# Tuning a nanobody against a STAS domain protein

A phenylalanine in the company of several leucines is the most distinctive residue of this site, a largely helical surface that also carries basic side chains and a few loop residues. The target was a STAS domain-containing protein from Methanoregulaceae, and the binder was a nanobody (VHH). All structures and binding changes here came from computation, not experiment.

Target sequence: MEKNPQIIRLSGRIDATTAPGMEKELFSGIEEGTRAMIIDLEAVDYMSSAGLRVLLSALKKMKSVGGEVRLSSLQPHVREVFEMTGFSRLFTICADIDDAQTSF

Starting nanobody: EVQLAESGGGLVEPGGSLRLSCAASGRGFVVLEMGWGRQAPGKQRELVATIDFAGYIQYVDSVKGRFTISRDNAKNTVYLQMNSLKPEDTAVYYCNAEYLNGNFDLLNSWGQGTQVTVSS

Numbering runs sequentially along each chain, without an antibody scheme. Every mutation was made in the nanobody, and each variant was built on the running best and compared with it.

At the start, CDR1 touched the target's T85, while CDR2 lay across target residues including Y46, S49 and M84. CDR3 reached the target's F87 and L90, and its E98 formed a salt bridge with the target's R53.

## 1. D52→F

With D52→F in CDR2, predicted affinity fell sharply. The aspartate had hydrogen-bonded to both the side chain and backbone of the target's S49. A phenyl ring can make neither bond and needs more room, which may be why the variant could not be placed reliably.

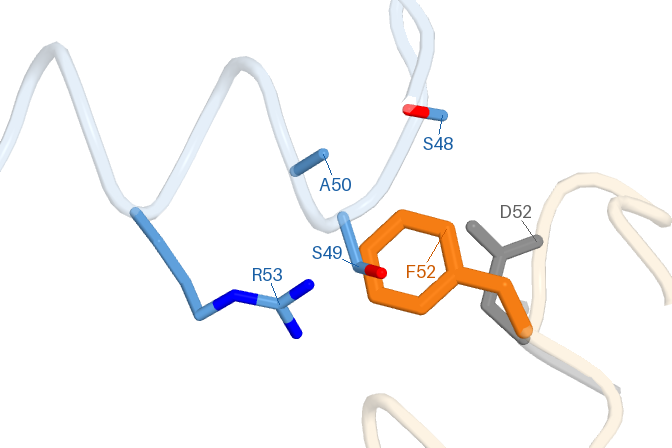
D52→F near target S48, S49, A50 and R53, with the variant laid onto the earlier pose (old side chain gray, new one orange, target residues blue). Only one of the repeated predictions is pictured each time, with dashes for its possible hydrogen bonds; some don't hold up in repeat predictions, and the text doesn't count them.

## 2. G55→D and D105→P

Pairing G55→D in CDR2 with D105→P in CDR3 was predicted to diminish binding greatly. The original residues had only grazed the target's Y46 and K60, respectively, so lost contacts hardly explain why the pose became uncertain. Removing a glycine or adding a proline can alter a loop's shape, and either could have been responsible.

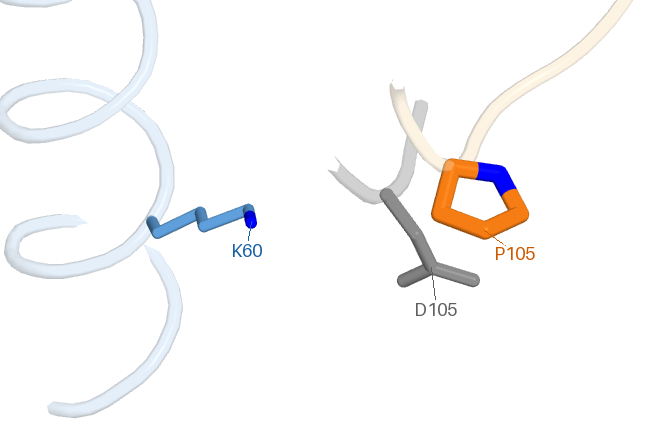
D105→P beside the target's K60.

## 3. Y56→E

Y56→E in CDR2 scored above the starting design and became the running best. The tyrosine had rested against the target's D15 and A16, whereas the glutamate lay against D15 and Y46. That brought two negative charges close together, which is normally unfavorable, so these contacts do not readily explain the gain.

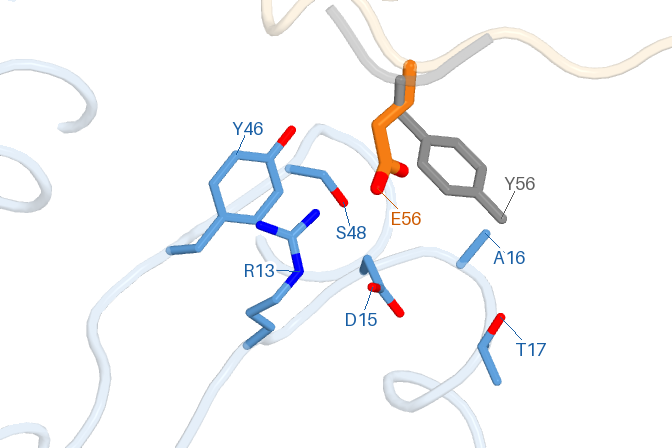
Y56→E among target R13, D15, A16, T17, Y46 and S48.

## 4. F53→L, L100→D and D105→T

Predicted affinity fell when F53→L in CDR2 was combined with L100→D and D105→T in CDR3. The binder's F53 had covered target S48, S49, L52, V81 and M84, while leucine reached only L52, V81 and T85. Position 100 left the target's F87 and set a carboxylate against its greasy L56.

The new T105 hydrogen-bonded to target K60, but the nanobody shifted and its F104 lost a backbone bond to that lysine. Thinner packing and a poorly placed charge are plausible causes, though neither was tested alone.

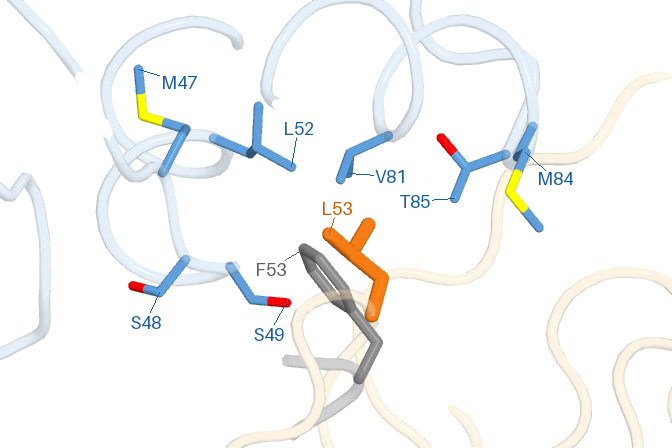
F53→L with target M47, S48, S49, L52, V81, M84 and T85.

## 5. L32→S, F104→Y and D105→Q

The variant carrying L32→S in CDR1, with F104→Y and D105→Q in CDR3, scored far below the running best and had no dependable pose. The binder's L32 and D105 had made only light contact, but F104 had nestled against target G86, F87 and L90. An added hydroxyl might suit that nonpolar patch poorly, although the other mutations may have contributed.

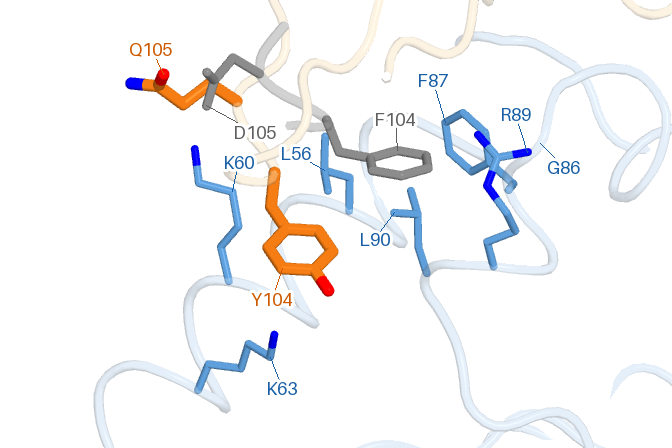
F104→Y and D105→Q near target L56, K60, K63, G86, F87, R89 and L90.

## 6. L32→R and E33→D

Together, L32→R and E33→D in CDR1 were predicted to diminish binding severely. The leucine had brushed target S49 and T85, and the glutamate S49 and R53. No trustworthy pose emerged, but a long cation and a shortened acid could each have been awkward near the target's positive R53.

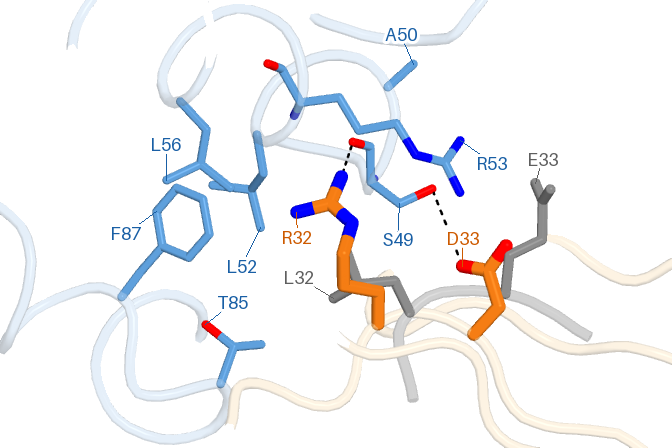
L32→R and E33→D near target S49, A50, L52, R53, L56, T85 and F87.

## 7. E56→L and Q58→S

E56→L with Q58→S, both in CDR2, scored below the running best. Leucine removed the like-charge pairing with target D15, yet only skimmed D15, Y46 and S48. Serine gave up the glutamine's faint contact with target A16. Relief from repulsion apparently did not make up for the looser fit.

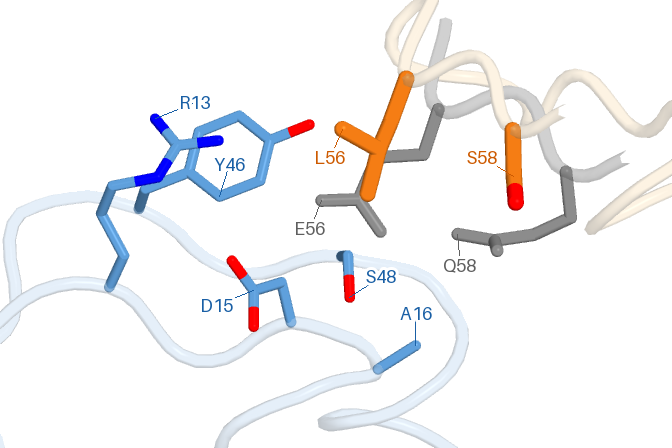
E56→L and Q58→S with target R13, D15, A16, Y46 and S48.

## 8. F53→Y

F53→Y in CDR2 left predicted affinity about level, and it was not carried forward. Tyrosine kept the ring's contacts with target S48, S49, L52 and V81, added a hydrogen bond to the backbone of M47, and stopped packing against M84. The gain and loss may have cancelled.

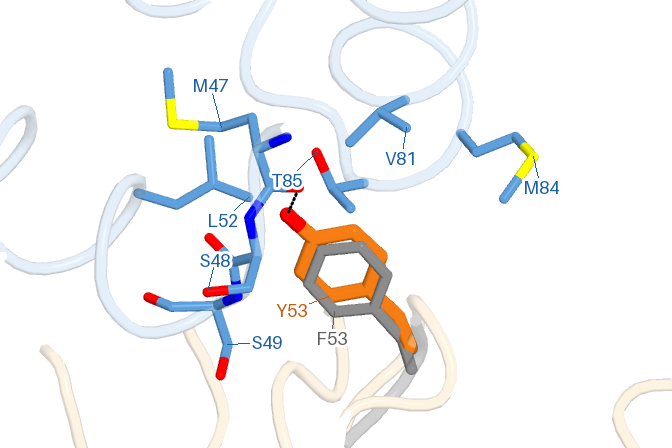
F53→Y among target M47, S48, S49, L52, V81, M84 and T85.

## 9. F104→L

On its own, F104→L in CDR3 made predicted affinity fall steeply. The phenylalanine had lain against target G86, F87 and L90 while its backbone bonded to K60. Leucine is also hydrophobic, yet the model could not settle on a pose, suggesting that the ring's size or flat shape mattered.

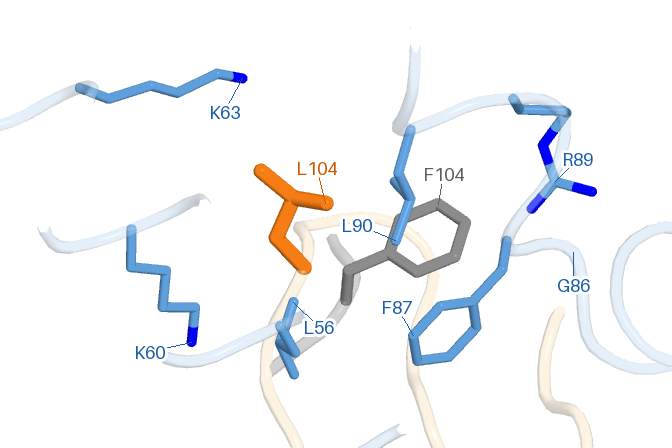
F104→L near target L56, K60, K63, G86, F87, R89 and L90.

## 10. F104→I

F104→I likewise scored far below the running best, with no reliable placement. Isoleucine branches next to the backbone and offers no broad face to the target's F87 and L90. Like leucine, it seemed unable to stand in for the aromatic ring.

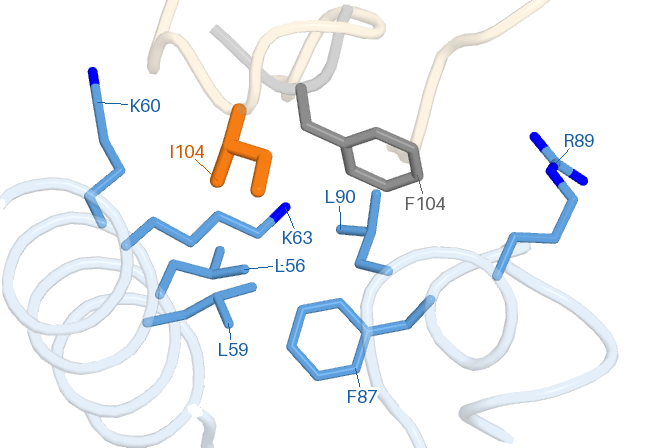
F104→I near target L56, L59, K60, K63, F87, R89 and L90.

## 11. G55→P

G55→P in CDR2 was predicted to boost binding, and this variant became the running best. The glycine had no lasting contact in the preceding design. Proline made a backbone hydrogen bond to target Y46, and the binder's neighboring A54 gained packing against target S48. Proline restricts backbone motion, so it may have held the loop in a shape suited to this edge of the site.

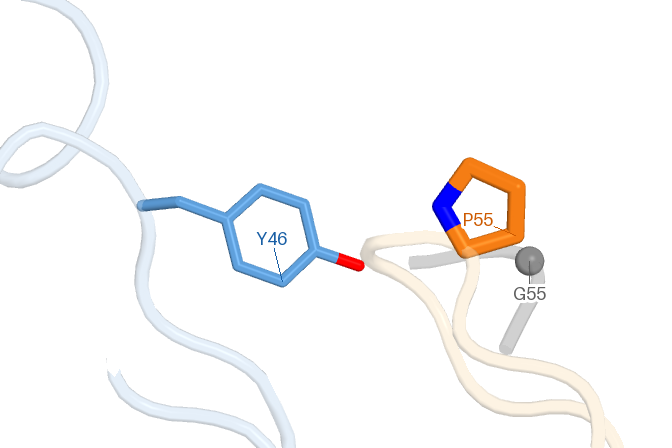
G55→P beside the target's Y46.

## 12. L32→F, D52→E and F104→W

Predicted affinity fell a long way with L32→F, D52→E and F104→W, one mutation in each CDR. All three enlarged a contacting residue: L32 had rested on target T85, D52 had bonded to S49, and F104 had met G86, F87 and L90. Crowding is a reasonable guess, but without a credible pose it could not be traced to any one position.

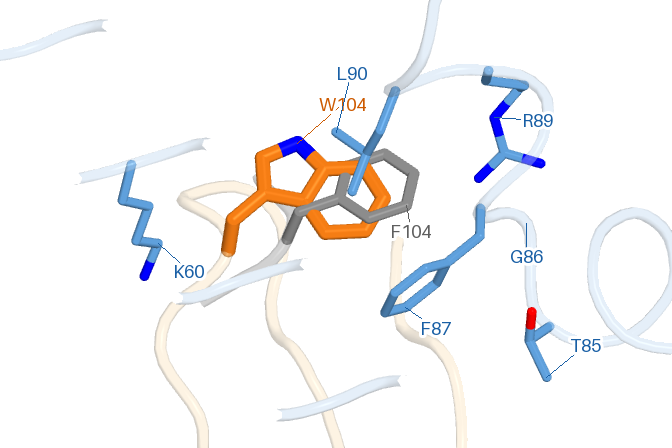
F104→W near target K60, T85, G86, F87, R89 and L90.

## 13. F29→L, L100→V and N103→G

F29→L in CDR1, together with L100→V and N103→G in CDR3, scored above the running best and replaced it. Positions 29 and 103 had lacked stable contacts. Now L29 made a backbone hydrogen bond to target R89, and G103 lightly touched L90. Position 100 moved from the target's F87 to its L56.

The nanobody also shifted. Its V30 settled onto target G86 and F87, and its V31 formed a backbone-to-backbone bond with T85, while the binder's F53 left target S48, S49 and L52. The smaller side chains may have let CDR1 sit closer, though no single mutation can take the credit.

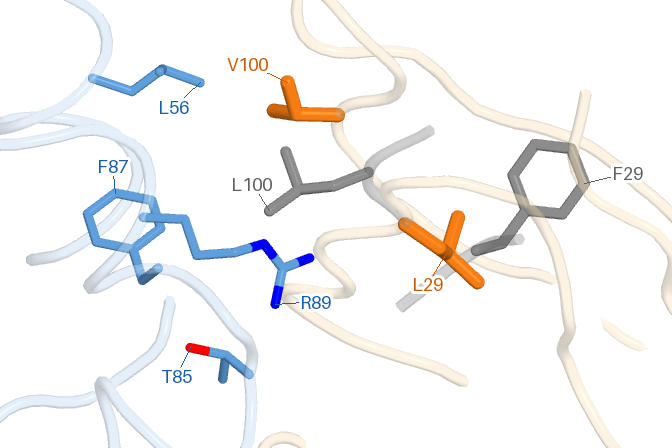
L100→V and F29→L with target L56, T85, F87 and R89.

## 14. F53→R

F53→R in CDR2 was predicted to diminish binding heavily. The ring had been lying on target M84 and T85, and arginine kept only M84. The pose moved, and despite some new contacts, the binder's L29 lost its bond to target R89 and V30 came off G86 and F87. A flexible, charged chain was probably a poor substitute on this uncharged surface.

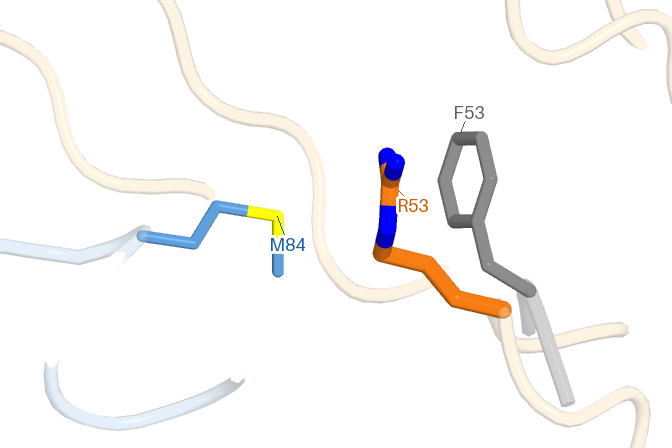
F53→R beside target M84, with the old binder laid onto the new pose.

## 15. L29→S

After L29→S in CDR1, predicted affinity fell. The backbone bond to target R89 faded to a glancing contact, and the binder's V31 lost its bond to T85, although F53 regained target S48, S49 and L52. Serine has the same backbone groups as leucine, so the larger side chain presumably helped indirectly, by positioning the loop.

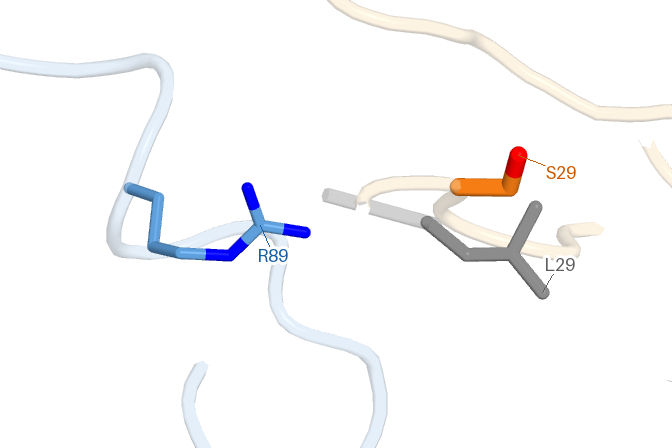
L29→S beside the target's R89.

## 16. F104→M and D105→G

F104→M with D105→G, both in CDR3, scored far below the running best. By this stage the phenylalanine lay against target L56, L59 and K63, and D105 formed a salt bridge with K60. Methionine touched L59, K60 and K63 but missed L56, and glycine abolished the salt bridge. CDR1 also lost its backbone bonds to target R89 and T85. Either mutation could have loosened the fit.

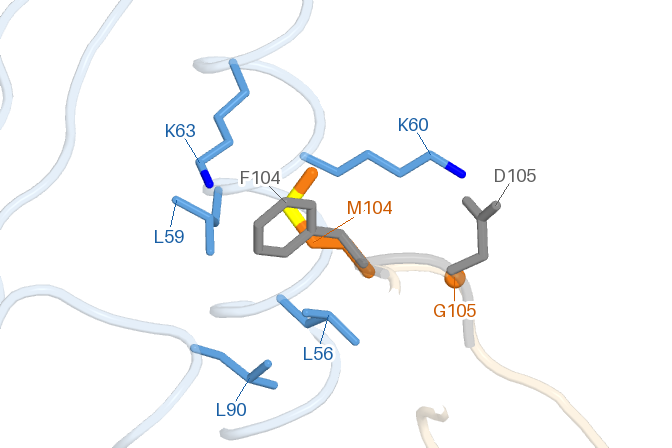
F104→M and D105→G with target L56, L59, K60, K63 and L90.

## 17. V31→I and F53→Y

Predicted affinity rose with V31→I in CDR1 and F53→Y in CDR2, giving a new running best. Isoleucine kept valine's backbone bond to target T85, and tyrosine lay on M84 and T85 as phenylalanine had. These unchanged contacts leave the gain unexplained. F53→Y alone had been neutral in variant 8, but that was in a different pose, so the credit cannot simply go to isoleucine.

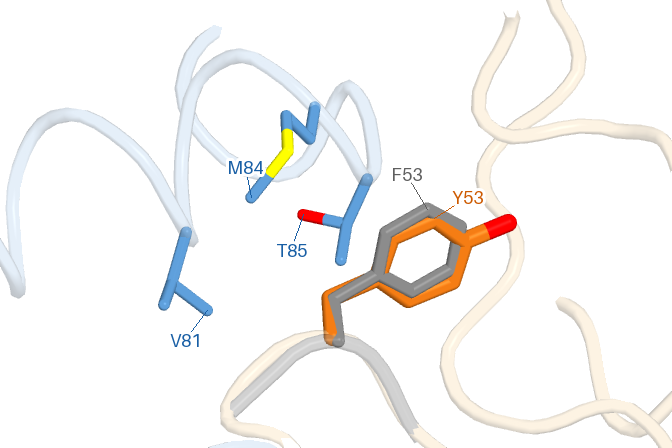
F53→Y with target V81, M84 and T85.

## 18. P55→F

P55→F in CDR2 was predicted to diminish binding substantially. Proline's backbone bond to target Y46 disappeared, and the phenylalanine found no lasting partner. The binder's Y53 traded target M84 for M47 and S48, and CDR1 lost its bonds to R89 and T85. This fits the idea that proline helped by shaping the loop, which extra hydrophobic bulk could not do.

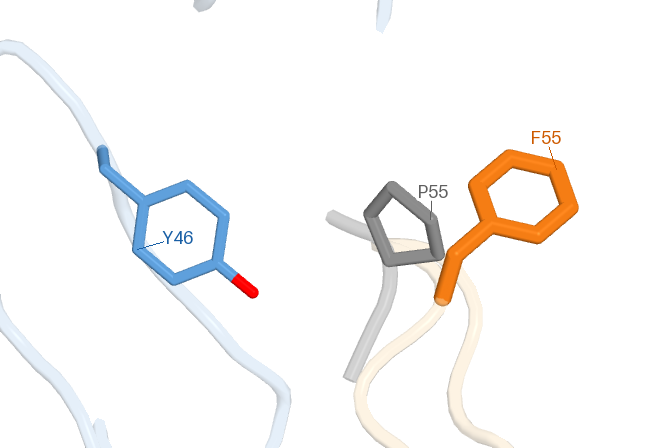
P55→F beside the target's Y46.

## The resulting design

The overall best was variant 17, carrying F29→L, V31→I, F53→Y, G55→P, Y56→E, L100→V and N103→G. It scored far above the starting nanobody, and its interface was modelled with confidence.

Final nanobody: EVQLAESGGGLVEPGGSLRLSCAASGRGLVILEMGWGRQAPGKQRELVATIDYAPEIQYVDSVKGRFTISRDNAKNTVYLQMNSLKPEDTAVYYCNAEYVNGGFDLLNSWGQGTQVTVSS

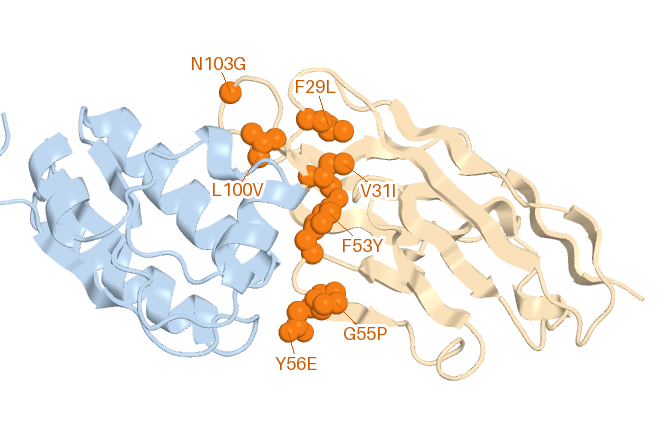
The whole final complex, with the target pale blue, the binder pale orange and the side chains that differ from the start as orange spheres.

## What this target wants from a binder

The predictions favored nonpolar side chains over the helical face. In the final model, the binder's V30 covered target G86, F87 and L90, its L32 met L52, R53 and F87, and its V100 and L106 leaned on L56. Phenylalanine was preferred at binder position 104, against target L56, L59, K60 and K63. Position 53 suited phenylalanine or tyrosine over target M84 and T85.

The favored polar contacts were a short acid, binder D52, bonding to target S49, and salt bridges from binder E98, D105 and E56 to target R53, K60 and R13, respectively. E56 was retained despite lying near the target's D15. Backbone bonds from binder L29, I31, A54 and P55 reached target R89, T85, H77 and Y46, in that order, with leucine at 29 and proline at 55 apparently helping to position their loops.

Among single mutations, the predictions argued against phenylalanine at binder position 52 or 55, arginine at 53, serine at 29, and leucine or isoleucine at 104. Replacements at 32 and 105 appeared only in combinations that scored lower, so their individual costs remain unknown.